# Refining a minibinder against Ribonuclease VapC

The target is Ribonuclease VapC: MLLLDVNVLIYANRLDAVRHEDYRRWVLGVVGGDEPYAVSDFVINGYLRIVTDRRIYKNPTKLEEALLFADGIRNQEHAVVINPGGRHWSIFNDLCRQADAKGKLVPDAYLAALAIEHRCEFISTDRDFGRFPGLRWRRPLG

The starting binder is: MTREELLRRLAELKAALEIAAARVREGIRRRAYERRNGLPGSSGREQRTRDMAAMQEAIDAVFAIERLLA

Co-folded model of the target and the binder:
Amino acid sequence: MLLLDVNVLIYANRLDAVRHEDYRRWVLGVVGGDEPYAVSDFVINGYLRIVTDRRIYKNPTKLEEALLFADGIRNQEHAVVINPGGRHWSIFNDLCRQADAKGKLVPDAYLAALAIEHRCEFISTDRDFGRFPGLRWRRPLG
Amino acid sequence: MTREELLRRLAELKAALEIAAARVREGIRRRAYERRNGLPGSSGREQRTRDMAAMQEAIDAVFAIERLLA
Repeated sequence: MLLLDVNVLIYANRLDAVRHEDYRRWVLGVVGGDEPYAVSDFVINGYLRIVTDRRIYKNPTKLEEALLFADGIRNQEHAVVINPGGRHWSIFNDLCRQADAKGKLVPDAYLAALAIEHRCEFISTDRDFGRFPGLRWRRPLG
Repeated sequence: MTREELLRRLAELKAALEIAAARVREGIRRRAYERRNGLPGSSGREQRTRDMAAMQEAIDAVFAIERLLA
């Protein structure tokens, strides 16, 4: 089951993103396909915070548009909303120690632990995810 | 295109975006109803996906004109 990172959603939503059309087509293919996919509210929160932030974008995504995009991804019948379970904290602690995850890497370790606990393949453009032992990670576009 | 032509086009595209967004909102409301009543949602997947695609295309079209006016 695929779990999508924040940047994959951002690139699918913003025309000014690198390879936006390719990411849009790829994400819509996952959402419209027959296979279940994982959704994390931690990722949705990060997407909403970033695309609406005037400190990041001169022309931020309008709040209603961002909410509709996020809801469209989150609320499909084959979307599986996943949360930390009983093993997440232990996996997260181990990953933080193994990767020396400090500061901005801590959220990455959180998502890596979530994907490992739920046996997801994590889909991200961020090469830092290669640092986490036991994580199945790839980029969406080759 | 002149600034006036871009502003007229932007108004048209914003109106189209409102229609596309309304379709996405309706799909969200229908899905919420299905969940509350234990109904399967699989029959609506194709339409929800098409409506999302149409909304994103409308968002992109508005964004493109806004960049030209900036």

All structures and changes in binding described here are computed predictions, not measurements.

## Step 1: T49I/F63M

When T49I/F63M is applied, predicted binding weakens sharply. Binder position 49 rests against target G32 either way, but M63 gives up the phenylalanine's contacts with target L15, D16 and N59 and meets T61 instead. The binder shifts, and its R25 loses a salt bridge to target E64. The starting design remains the running best.

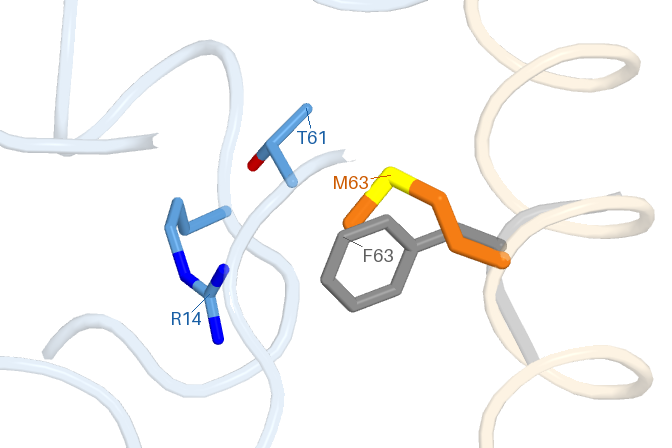
F63M near target R14 and T61, with the old binder overlaid on the new pose, the old side chain gray, the new one orange and target residues blue. Here and below, any dashes link polar atoms that lie close in one sampled model; the discussion ignores those that don't recur across predictions.

## Step 2: V24L/A53E/D60T

Per the model, V24L/A53E/D60T greatly impairs recognition of the target. Previously, binder V24 touches target L68, and binder D60 hydrogen-bonds to target H20. The variant cannot be placed reliably, so there are no new contacts to explain the loss.

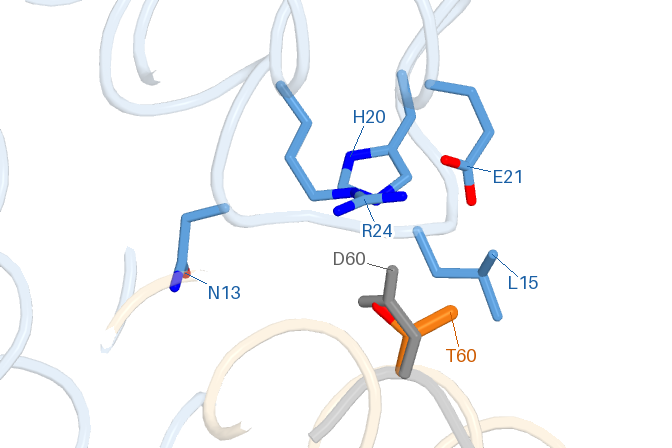
D60T beside target L15, H20 and R24.

## Step 3: T49I

With T49I alone, the modelled complex seems more loosely bound. Isoleucine keeps the contact with target G32, but binder S42 and R45 let go of target E77, breaking a salt bridge. The cost may therefore be indirect.

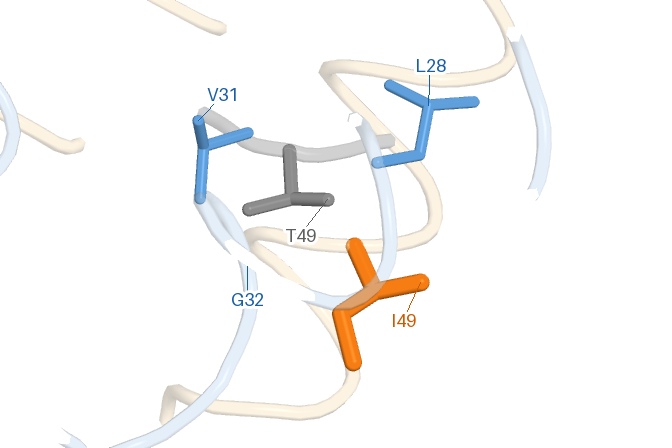
T49I facing target L28, V31 and G32.

## Step 4: T49I/F63M/R67M

Assuming the binder acquires T49I/F63M/R67M, the complex is expected to be more stable. In a shifted pose, binder M63 lies against target N13, R14 and L15, while M67 meets target D16, which the arginine only grazed. Only R67M separates this variant from step 1, so it makes the difference in this background, perhaps by seating the helix end on that loop. All three substitutions enter the running best.

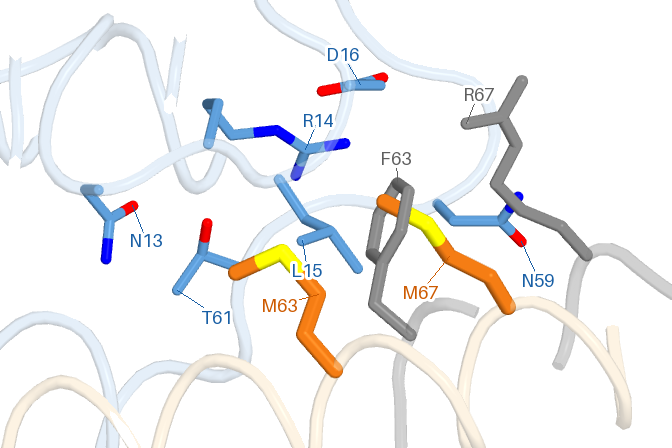
F63M and R67M near target N13, R14, L15 and D16.

## Step 5: I28Q/R48T/E66H

When I28Q/R48T/E66H is applied, binding is predicted to weaken. Binder Q28 gains hydrogen bonds to target D71 and the L68 backbone. However, the short T48 loses the arginine's salt bridge to target E77 and its hydrogen bonds to the V31 and G33 backbone, which may outweigh that gain.

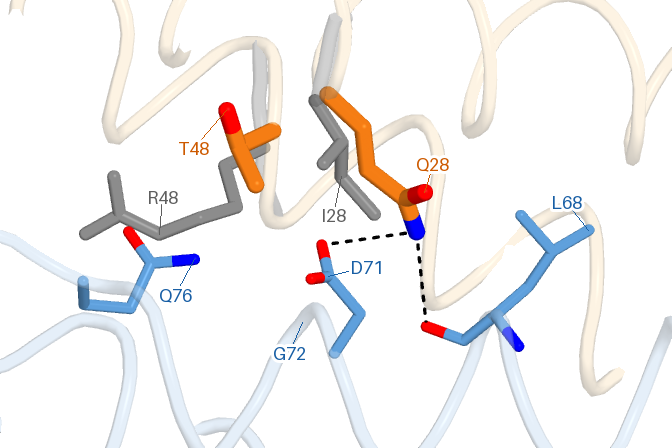
R48T and I28Q, overlaid near target L68, D71 and Q76.

## Step 6: V24S/E57W/D60W

Per the model, V24S/E57W/D60W impairs recognition. Both tryptophans lean on target R24 and L28, and W60 also reaches target F69. Yet the aspartate's hydrogen bond to target H20 and salt bridge to R24 disappear, and binder S24 holds no lasting contact. Added bulk may be a poor exchange for matched polar partners.

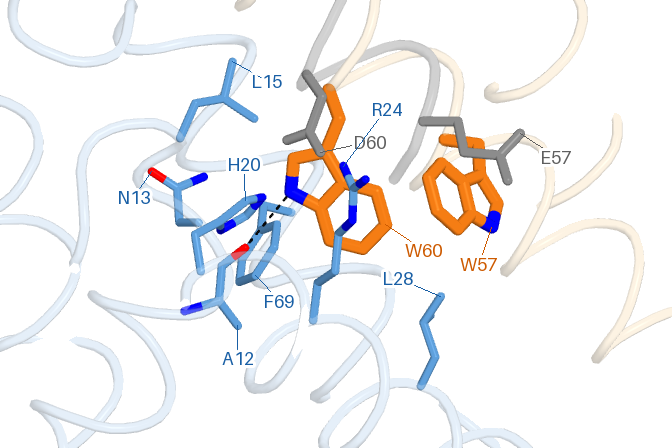
D60W and E57W among target H20, R24, L28 and F69.

## Step 7: R48Y/Q56E

With R48Y/Q56E, the modelled complex seems far more loosely bound. Binder E56 gains a hydrogen bond to target N13, but Y48, lying on target G72 and Q76, cannot replace the arginine's charge pairing with E77. The pose shifts. Placing a carboxylate against the nonpolar target F69 may add to the cost.

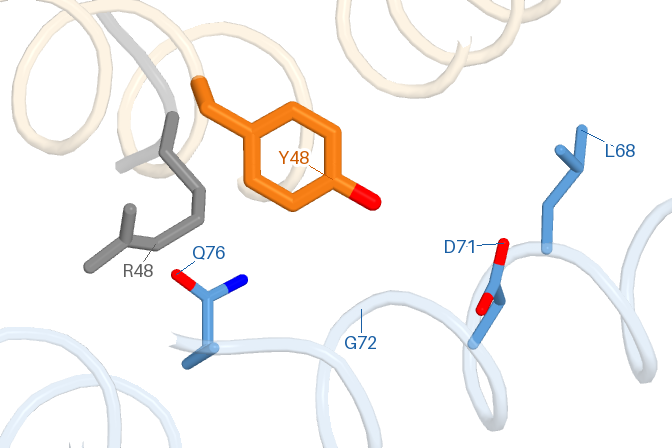
R48Y, overlaid near target G72 and Q76.

## Step 8: Q56N/M63K/M67R

Assuming the binder acquires Q56N/M63K/M67R, the complex is predicted to be much less stable. No trustworthy pose emerges, so the cause is uncertain. One possibility is that positive charges poorly replace the two methionines that cover target N13 through D16.

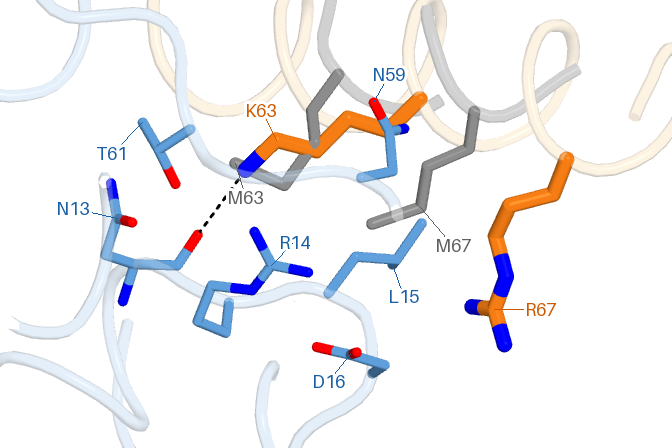
M63K and M67R near target R14, L15 and D16.

## Step 9: I28F

When I28F is applied, computed binding weakens greatly. The isoleucine sits on target N75 and Q76, whereas the ring lies over L68, D71 and G72. The binder moves, and its R31 loses a hydrogen bond to target Q76. An aromatic side chain may be too bulky to preserve the fit between the helices.

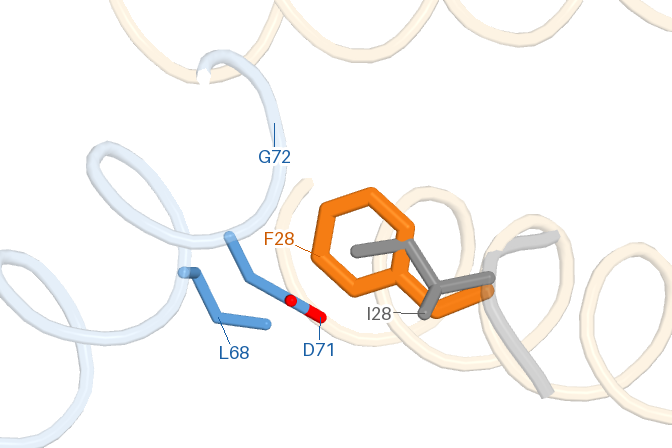
I28F, overlaid against target L68, D71 and G72.

## Step 10: V24Y/I28Y/A70I

Per the model, V24Y/I28Y/A70I severely impairs recognition. Binder Y24 hydrogen-bonds to target D71 and the G72 backbone, Y28 touches target D71 and N75, and I70 reaches target K58. Despite these contacts, binder L17 and A21 leave target L68, as in step 9, again suggesting crowding by rings on the first helix.

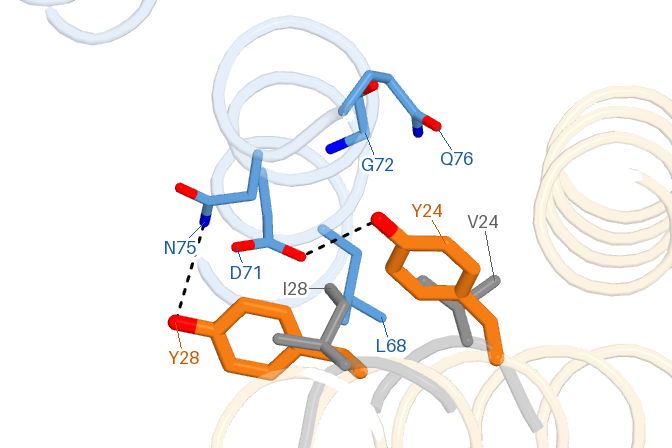
I28Y and V24Y, overlaid near target L68, D71, G72 and N75.

## Step 11: M63I

With M63I, the predicted complex seems more loosely bound. Methionine spans target N13, R14 and L15, while isoleucine retains only L15. Both are hydrophobic, so the difference probably lies in shape, with the shorter, branched side chain following this loop less well.

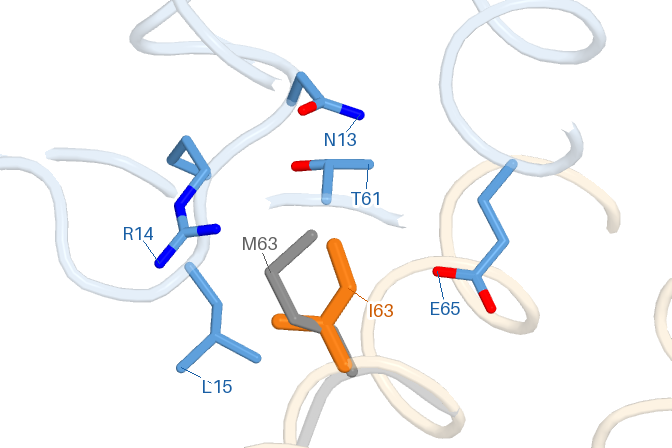
M63I beside target N13, R14 and L15.

## Step 12: V24L/M55I/D60G

Assuming the binder acquires V24L/M55I/D60G, the complex is expected to be far less stable. The pose shifts, with binder L24 meeting target L68 as I55 nearly loses it. Glycine removes the aspartate's polar bonds to target H20 and R24, and its flexibility may also destabilize the binder's second helix.

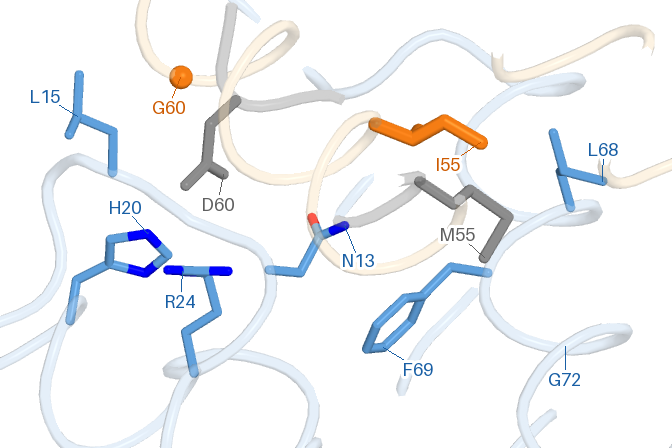
D60G and M55I with target H20, R24 and L68.

## Step 13: Q56M

When Q56M is applied, binding is predicted to strengthen. Glutamine touches only target R24, while methionine keeps that contact and adds L28 and F69. A flexible nonpolar chain appears to suit this hydrophobic patch between target helices. Q56M joins the running best.

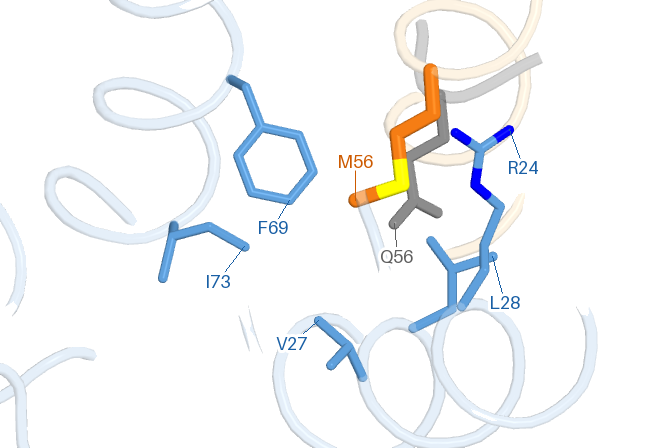
Q56M among target R24, L28 and F69.

## Step 14: A32R/M55F

Per the model, A32R/M55F enhances recognition. Binder R32 forms a salt bridge with target D71, and F55 settles against target E65, L68 and F69, where methionine made only glancing contacts. The pose shifts too, and either substitution could account for the gain. Both are carried forward.

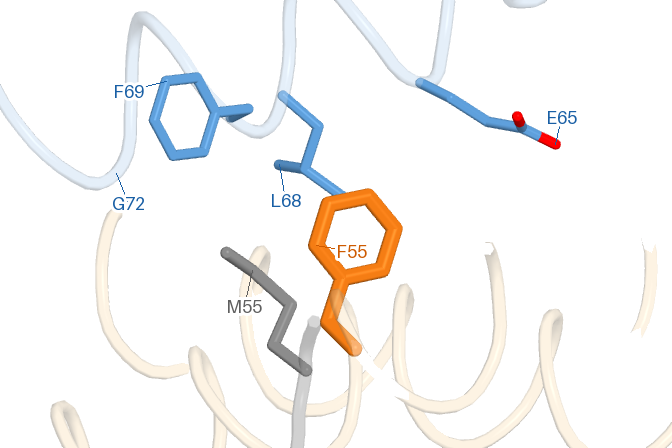
M55F against target E65, L68 and F69.

## Step 15: I28V/R32H

With I28V/R32H, the modelled complex seems more loosely bound. Binder I28 covers target D71, G72 and N75, but the smaller valine only brushes N75. Histidine, shorter than arginine and mostly neutral, loses the salt bridge to target D71. Both changes plausibly cost reach.

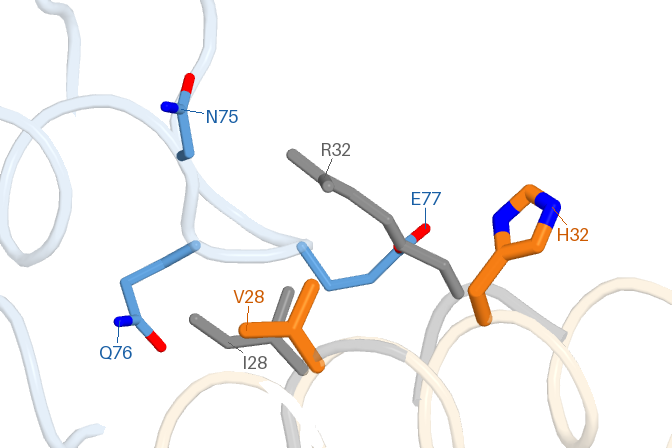
I28V and R32H, overlaid near target N75, Q76 and E77.

## Step 16: R48E/E66M

Assuming the binder acquires R48E/E66M, the complex is predicted to be about as stable as before. Binder R48 has little contact by now, which may explain why charge reversal is tolerated. M66 gives up a hydrogen bond to target N59 and a salt bridge to K62 without an evident net penalty. The running best is unchanged.

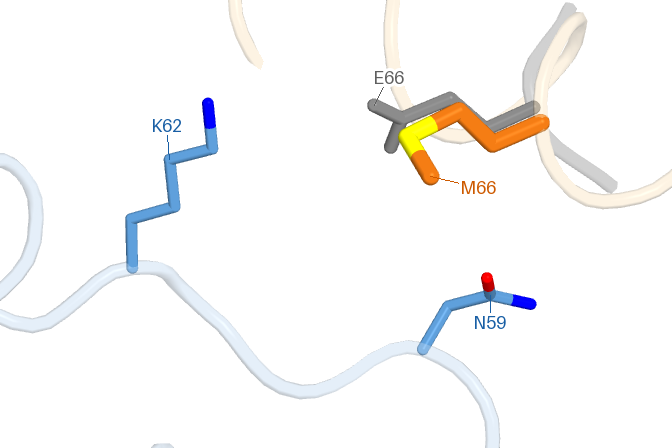
E66M beside target N59 and K62.

## Step 17: I49T/F55V

When I49T/F55V is applied, predicted binding stays roughly level. Binder T49 loses most of the isoleucine's contact with target V31, G32 and Q76, and V55 finds no steady partner. The binder shifts so that its L17 and A21 meet target L68, possibly compensating. Neither substitution is kept.

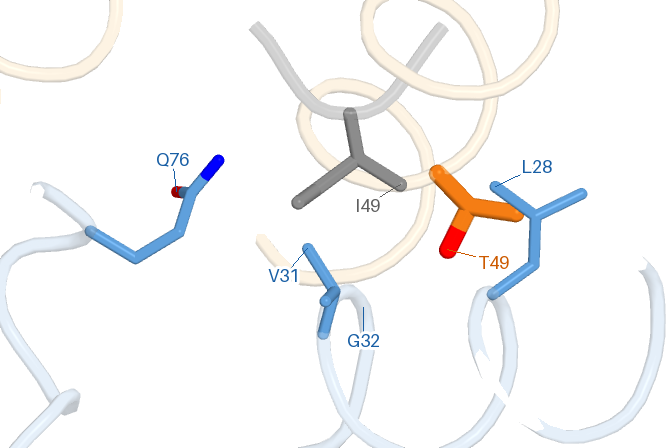
I49T near target V31, G32 and Q76.

## Step 18: A64M

Per the model, A64M leaves recognition essentially intact. Methionine rests on target L15, which alanine only skims, while binder R31 loses contact with target E77. The added contact brings no clear benefit, and the substitution is not kept.

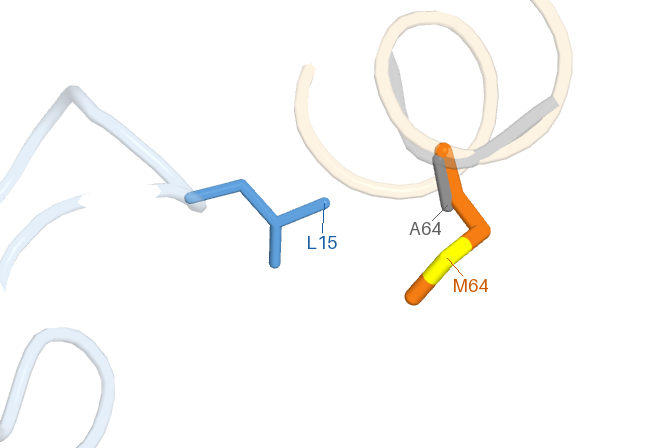
A64M beside target L15.

## The resulting design

The overall best comes from step 14 and carries A32R/T49I/M55F/Q56M/F63M/R67M. It is predicted to bind far better than the starting design, with a confidently modelled interface.

Its sequence is: MTREELLRRLAELKAALEIAAARVREGIRRRRYERRNGLPGSSGREQRIRDMAAFMEAIDAVMAIEMLLA

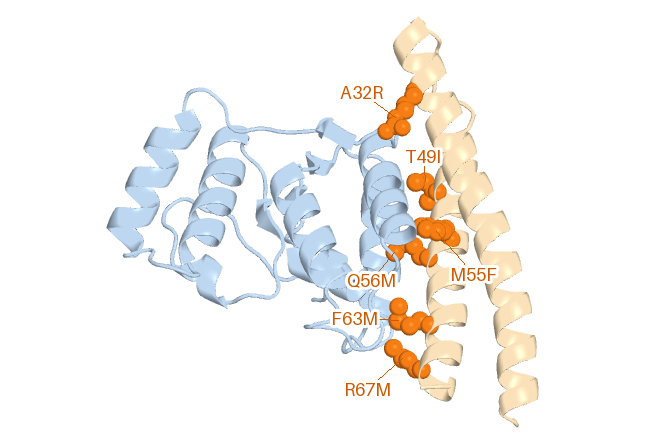
The final complex, with the target pale blue, the binder pale orange and side chains that differ from the start as orange spheres.

## What this target wants from a binder

On the binder's second helix, the predictions favor flexible nonpolar side chains: M56 against target L28 and F69, M63 against target R14 and L15, and M67 against target D16. Each is supported by a comparison differing at that position alone, although M63 appears in an improved design only alongside M67. They also favor keeping binder D60 paired with target H20 and R24. Every variant replacing it fares worse, though each carries other substitutions.

On the first helix, the predictions favor a medium-sized I28 against target D71, G72 and N75, together with a long, positive R32 that reaches target D71. Binder I49, F55 and E66 make contacts but look more negotiable.

The changes to avoid are aromatic rings at binder position 28, isoleucine at 63 and, less certainly, positive charges at 63 and 67. New contacts alone do not ensure better predicted binding, because a substitution can shift the whole binder and undo contacts elsewhere.